User: The target is an HTH hxlR-type domain-containing protein from Actinomycetota.

Target sequence: MRCRSCAPLPEEVRRAADLLERRWTVSILYVSHEGAVRFNEFQQALGSIPPATLAQRLADLEKAGILERAVINARPPHVEYRLTPRGRQLRALVNALSRFAETGAGTA

Starting nanobody, numbered sequentially along the chain: QLQLVESGGGLVQAGGSMRLSCAASGSIFFFTMGWHRQAPGKQRELVAAIKFDRTNYDDSVKGRFTISRDNTKNTVYLQMNSLKVEDTAVYYCAREEQLMGGLIYWGQGTQVTVSS

The two are predicted to dock like this:
Amino acid sequence: MRCRSCAPLPEEVRRAADLLERRWTVSILYVSHEGAVRFNEFQQALGSIPPATLAQRLADLEKAGILERAVINARPPHVEYRLTPRGRQLRALVNALSRFAETGAGTA
Amino acid sequence: QLQLVESGGGLVQAGGSMRLSCAASGSIFFFTMGWHRQAPGKQRELVAAIKFDRTNYDDSVKGRFTISRDNTKNTVYLQMNSLKVEDTAVYYCAREEQLMGGLIYWGQGTQVTVSS
């Protein structure tokens, strides 16, 4: 059966999906919601992610308004990638991922 | 089942040193790992916490206690120097998650007694 009157996937959902489908993006969001903010924290948490890929994914998330890059006045000064209010809206998705992984995949 | 097993407690004289260990059966790196303590008749209080490379300490122990971890062994340590009688308590290891409603997993505790 073919649905000729179905509406296409909403554009907003398609754009969100395109962002999330890029390798490492969901993992970066997961560790960001667990509190990672510095480049080396993401790198250590993700293990085998190439540094250039991490840099590009963080930039993509910044451009998408999910993370913001901030220079923190500390000694020494450092850069943090913090969740924006829009990025925090993804907590439900990240929680669902955690619950799925804990209930199904954690027994292996 | 995540398990946290504390060890290293005991009796020590004031001014002495002691190192506590907390072996975890699972990953500890991107969670908040902490040491809490509970003295008789008092509420459990946070002593020290570590998340990634960031640490924080209760003011009463800063400069005397150091929290650290070994991710390859899934173990968190509390080095306690210049111990005071006031440090006497049961010390608990905890793993706190920011996701999943902020769950906290507790060890069973290890007694630290500082004699004058």

Advisor: Every structure here, like every gain, loss or tie, is computed rather than measured.

User: What does F29L do in the binder's CDR1?

Advisor: It scores about level with the starting design, which remains the incumbent. Phe29 rests against the target's helical Gln44 and Ala45, while leucine reaches only Gln44. A smaller hydrophobic side chain appears adequate here.

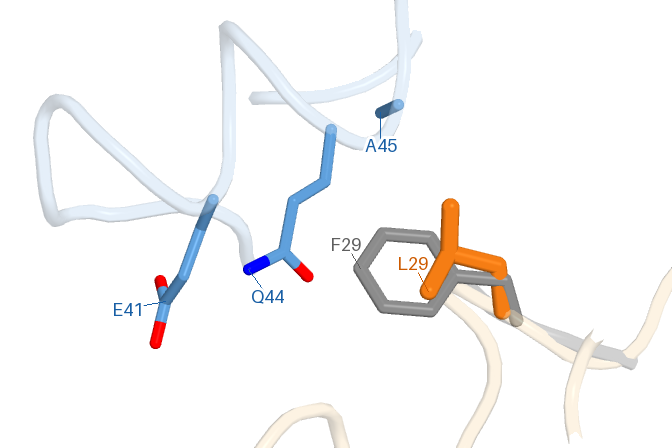
F29L beside target Gln44 and Ala45, with the old side chain gray, the new one orange and target residues blue. These views use one predicted model apiece and draw its polar contacts as dashes; the description keeps to bonds found in a majority of the models.

User: And L99Y, in CDR3?

Advisor: Predicted binding is weaker. Binder Leu99 nestles among target Tyr30, His33, Glu34, Arg91 and Val94. With tyrosine, the complex cannot be modelled reliably, perhaps because the larger, rigid ring fits that space poorly.

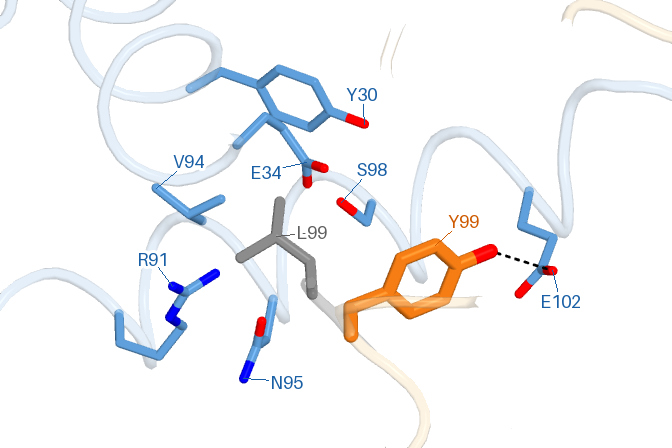
L99Y among target Tyr30, Glu34, Arg91 and Val94.

User: How does F29E fare?

Advisor: The calculation disfavors it. Its pose is uncertain, but since leucine is tolerated, the likely trouble is putting a charge where a nonpolar side chain meets target Gln44 and Ala45.

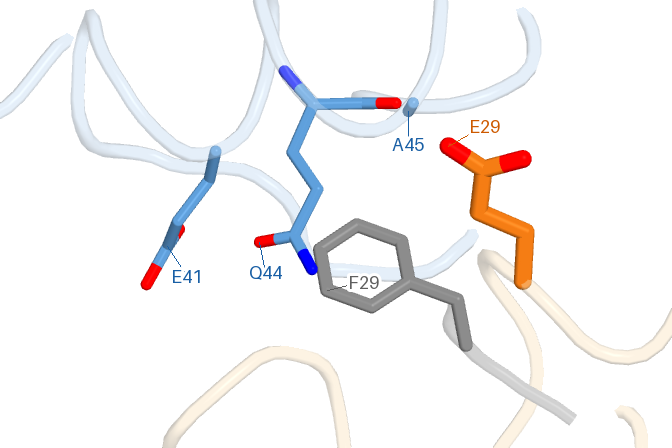
F29E near target Glu41, Gln44 and Ala45.

User: What about Y105A in CDR3?

Advisor: It scores below the incumbent. Binder Tyr105 only grazes target Glu102, yet the alanine variant has no dependable placement. So light a contact does not explain the loss.

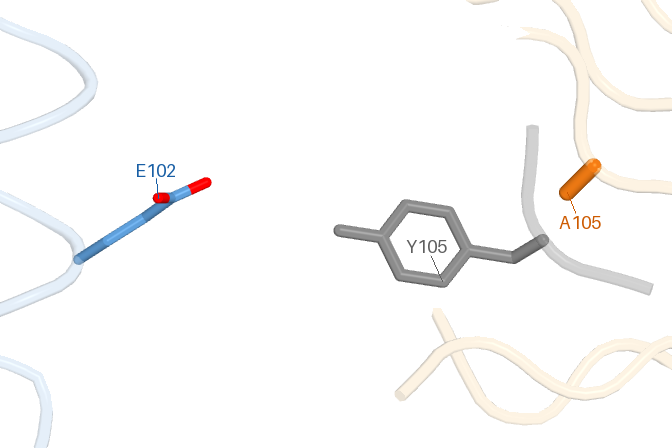
Y105A with target Glu102.

User: What happens with F52Y in CDR2?

Advisor: Predicted binding weakens. Binder Phe52 lies against Ala36 in a target loop and Glu41 in the adjoining helix. Tyrosine adds only a hydroxyl but leaves the pose unresolved, suggesting little tolerance for extra length or polarity.

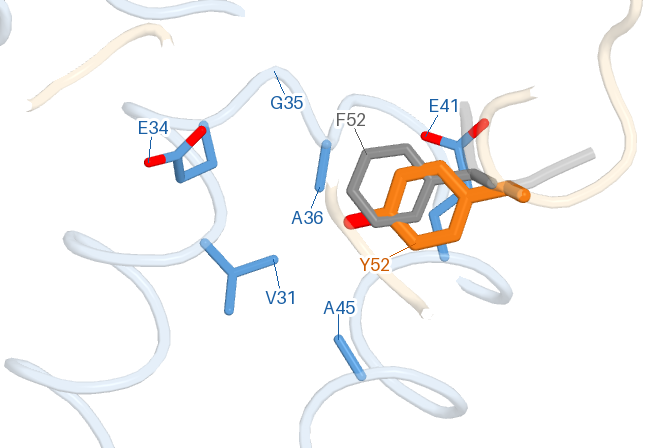
F52Y beside target Gly35, Ala36 and Glu41.

User: And F30K in CDR1?

Advisor: This mutation is disfavored by the calculation. Binder Phe30 touches target Tyr30 and Glu34. Lysine could in principle pair with that glutamate, but no trustworthy arrangement emerges, so the site may prefer a nonpolar group.

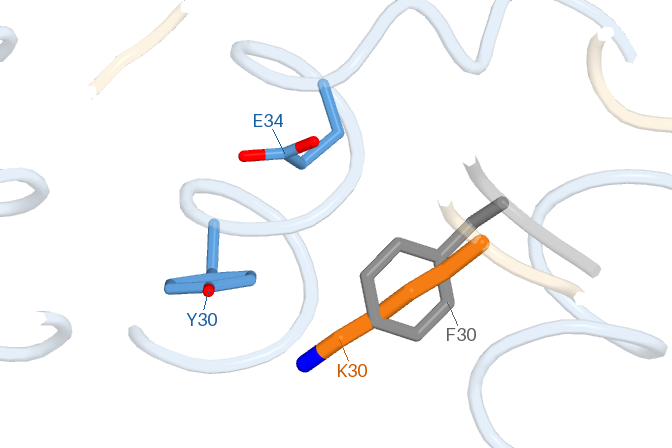
F30K near target Tyr30 and Glu34.

User: How does Q98K in CDR3 compare?

Advisor: Predicted binding is essentially unchanged, and the incumbent stays. Both side chains lean on target Glu34, while the binder's backbone hydrogen bond switches from Glu34 to target Arg91. Bonding through the backbone may make side-chain identity less important.

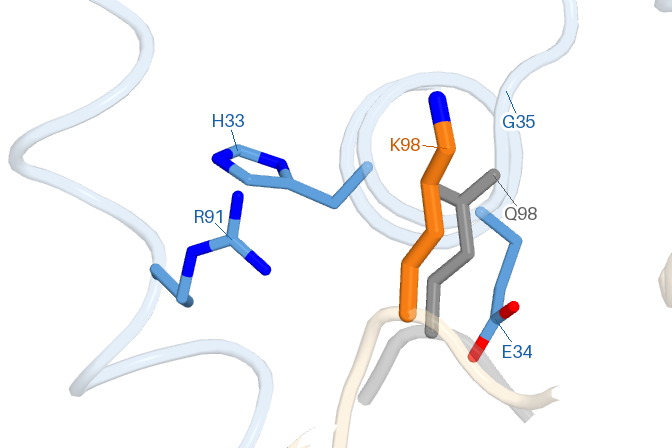
Q98K with target Glu34 and Arg91.

User: What does F52M give?

Advisor: It scores below the incumbent, and its binding geometry is unclear. Methionine is hydrophobic but flexible, and may be a poor substitute for a flat ring against target Ala36 and Glu41.

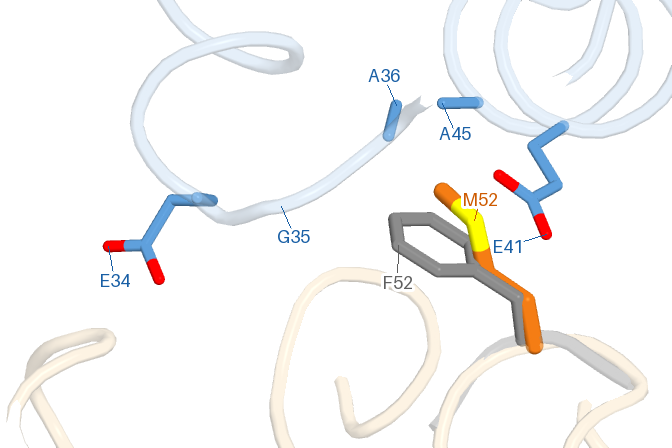
F52M laid onto the earlier design's pose, near target Ala36 and Glu41.

User: What about F30V?

Advisor: Predicted binding is stronger, and this variant becomes the incumbent. Where phenylalanine meets target Tyr30 and Glu34, valine keeps Glu34 and exchanges Tyr30 for Val31 and Ala45. The compact, branched side chain seems to sit better against these small nonpolar residues. Binder Val30 is carried forward.

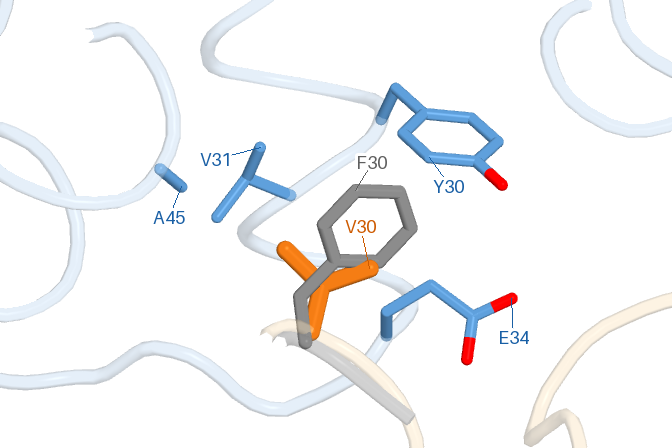
F30V among target Tyr30, Val31, Glu34 and Ala45.

User: On that background, what does L99K do?

Advisor: The calculation disfavors it. Lysine forms a salt bridge with target Glu34 and still touches Val94, but gives up leucine's packing with Tyr30, His33 and Arg91. Binder Met100 also loses its backbone hydrogen bond to target Asn95, and binder Glu97 comes near the similarly charged target Glu102. The new ion pair apparently cannot repay those costs.

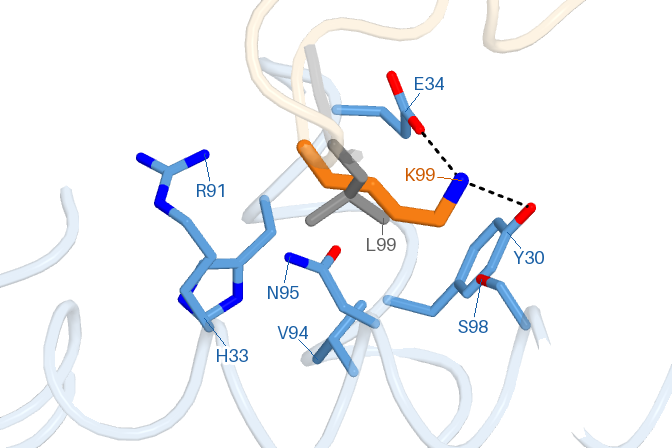
L99K among target Tyr30, His33, Glu34, Arg91 and Val94.

User: And Q98E?

Advisor: It scores about even with the incumbent, so Gln98 stays. In this background, glutamine and glutamate both make backbone hydrogen bonds to target Glu34 and Arg91 and rest against Glu34. Again, the backbone seems to matter more than the charge.

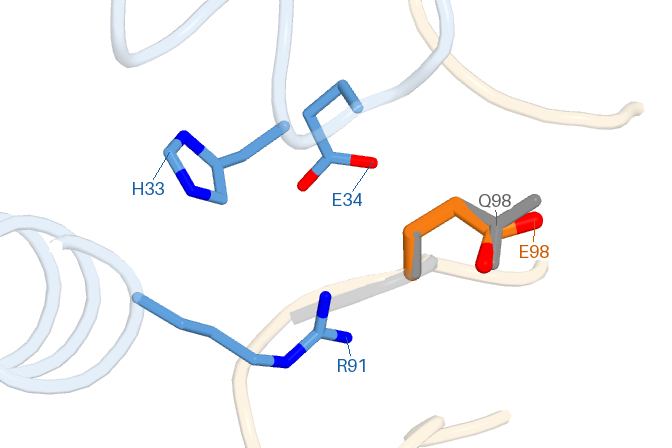
Q98E beside target His33, Glu34 and Arg91.

User: How does the F52R round go?

Advisor: Predicted binding is far weaker. The incumbent's Phe52 covers target Gly35, Ala36 and Glu41, whereas the arginine variant cannot be placed with confidence. A charge complementary to Glu41 is apparently no replacement for the ring's packing.

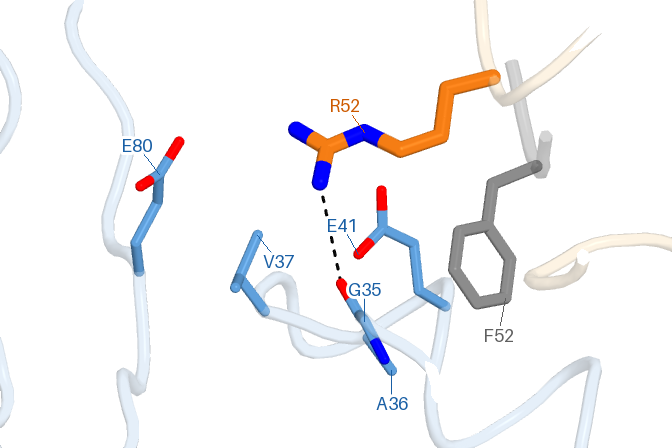
F52R near target Gly35, Ala36, Val37 and Glu41.

User: And F52N?

Advisor: It scores far below the incumbent, also without a reliable pose. Asparagine is short and polar, and probably cannot supply the broad nonpolar face that phenylalanine presents to target Gly35, Ala36 and Glu41.

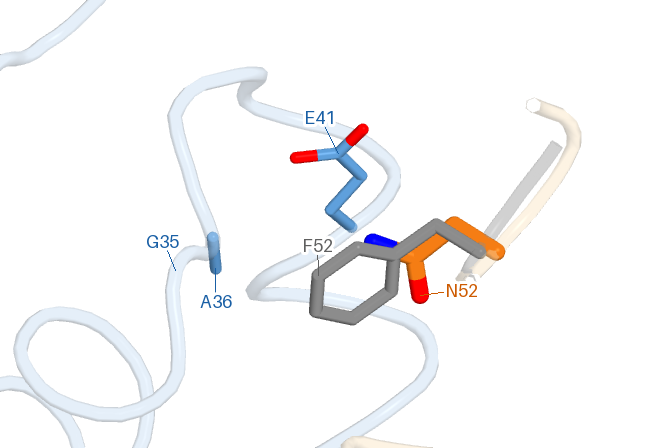
F52N laid onto the earlier design's pose, beside target Gly35, Ala36 and Glu41.

User: What about F52I?

Advisor: The calculation disfavors it. Isoleucine keeps target Glu41 but loses Gly35 and Ala36. Binder Arg54 loses its hydrogen bond to the Gly35 backbone and its salt bridge with Glu41, and binder Leu99 parts from target His33. Glu41 gains a contact with binder Phe29, but also an acidic neighbor in binder Asp53. The phenyl ring may therefore help position the surrounding interface.

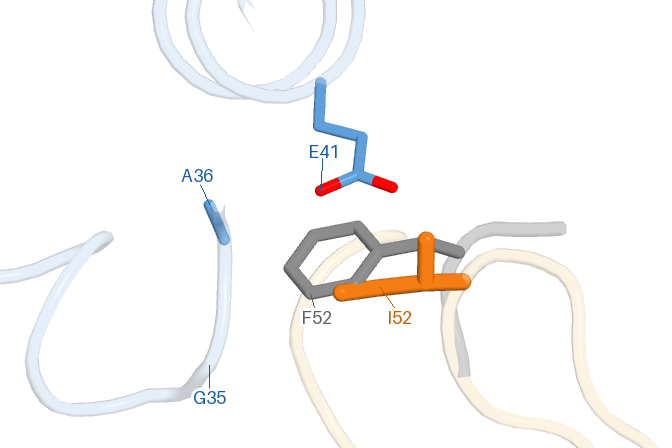
F52I with target Gly35, Ala36 and Glu41.

User: What does K51L do in CDR2?

Advisor: It scores above the incumbent and is carried forward with Val30. Lysine's hydrogen bond to the backbone of target Glu34 gives way to leucine packing against Gly35. Binder Phe52 shifts from Gly35 to target Ala45, and binder Arg54 gains contact with target Arg38. Nonpolar cover over this loop may be worth more than a hydrogen bond that draws a charged group out of water.

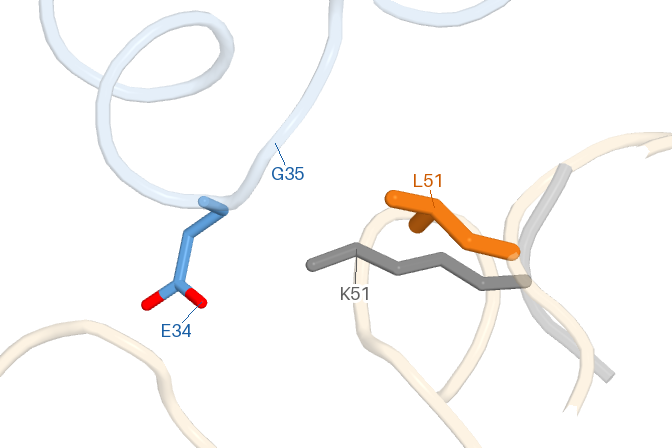
K51L beside target Glu34 and Gly35.

User: And L103R in CDR3?

Advisor: The calculation favors it, so Arg103 joins the incumbent. Leucine has no persistent target contact, while arginine forms a salt bridge with Glu102 on a target helix. Its reach and positive charge plausibly add an interaction without sacrificing any interface packing.

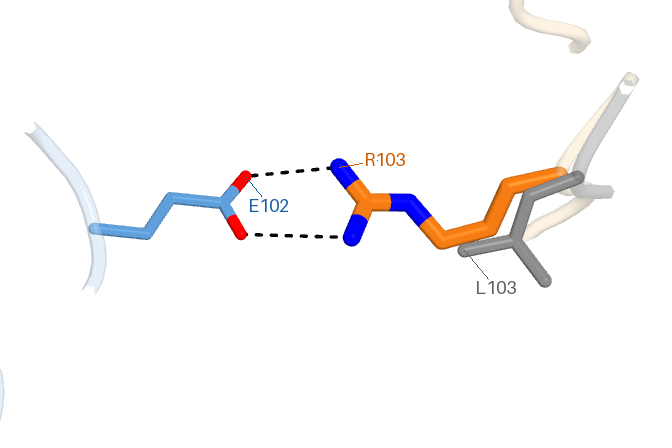
L103R with target Glu102.

User: How does L99F fare?

Advisor: Predicted binding is much weaker. In the incumbent, Leu99 fits against target Tyr30, His33, Glu34, Val94 and Asn95, with a backbone hydrogen bond to Glu34. Phenylalanine merely brushes Glu34, Arg91, Asn95 and Ser98. Binder Glu97 no longer sits near the like charge of Glu34, but any relief is outweighed. As with tyrosine, the ring seems the wrong shape for this site.

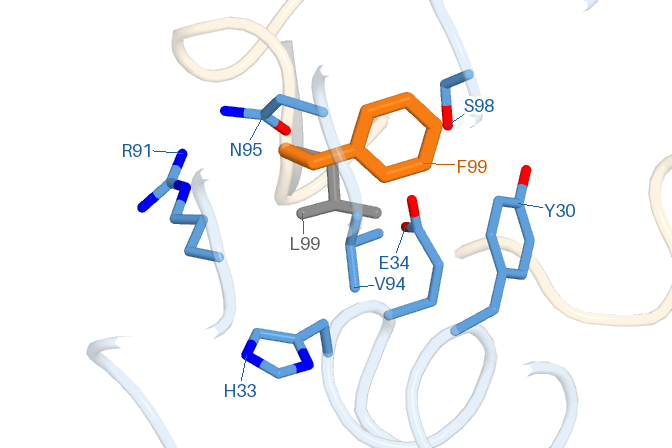
L99F among target Tyr30, His33, Glu34, Val94 and Asn95.

User: Which design comes out best overall?

Advisor: The nanobody carrying F30V, K51L and L103R scores far above the start, and its interface is predicted with confidence.

Its sequence: QLQLVESGGGLVQAGGSMRLSCAASGSIFVFTMGWHRQAPGKQRELVAAILFDRTNYDDSVKGRFTISRDNTKNTVYLQMNSLKVEDTAVYYCAREEQLMGGRIYWGQGTQVTVSS

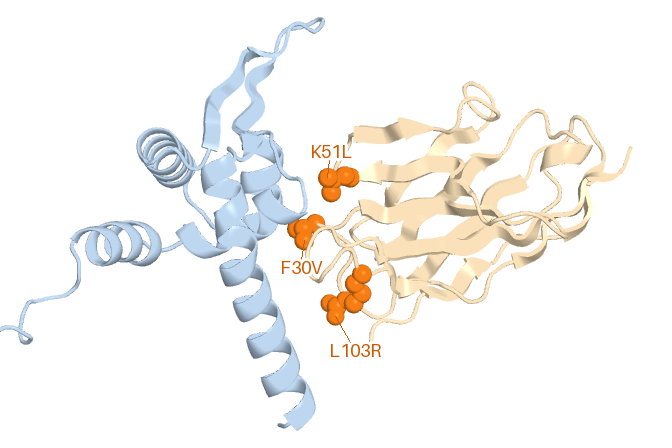
The whole final complex, with the target pale blue, the binder pale orange and the side chains changed by F30V, K51L and L103R as orange spheres.

User: What does this target want from a binder?

Advisor: The predictions favor closely fitted nonpolar side chains around target Glu34 and the loop that follows it. Binder position 99 prefers leucine to aromatic rings or lysine, and position 52 prefers phenylalanine to every replacement tried. Compact valine suits position 30, facing target Val31 and Ala45, and leucine suits 51, over target Gly35. Position 29 accepts phenylalanine or leucine.

Polar contacts complete the favored interface. Binder Arg54 and Arg103 pair with target Glu41 and Glu102 respectively, while binder Gln98 and Met100 make backbone hydrogen bonds, though positions 54 and 100 are not tested by mutation. Position 98 tolerates either charge. The calculations argue against trimming binder Tyr105 to alanine, and against trading packing for charge at 29, 30, 52 or 99, even where an opposite charge lies nearby.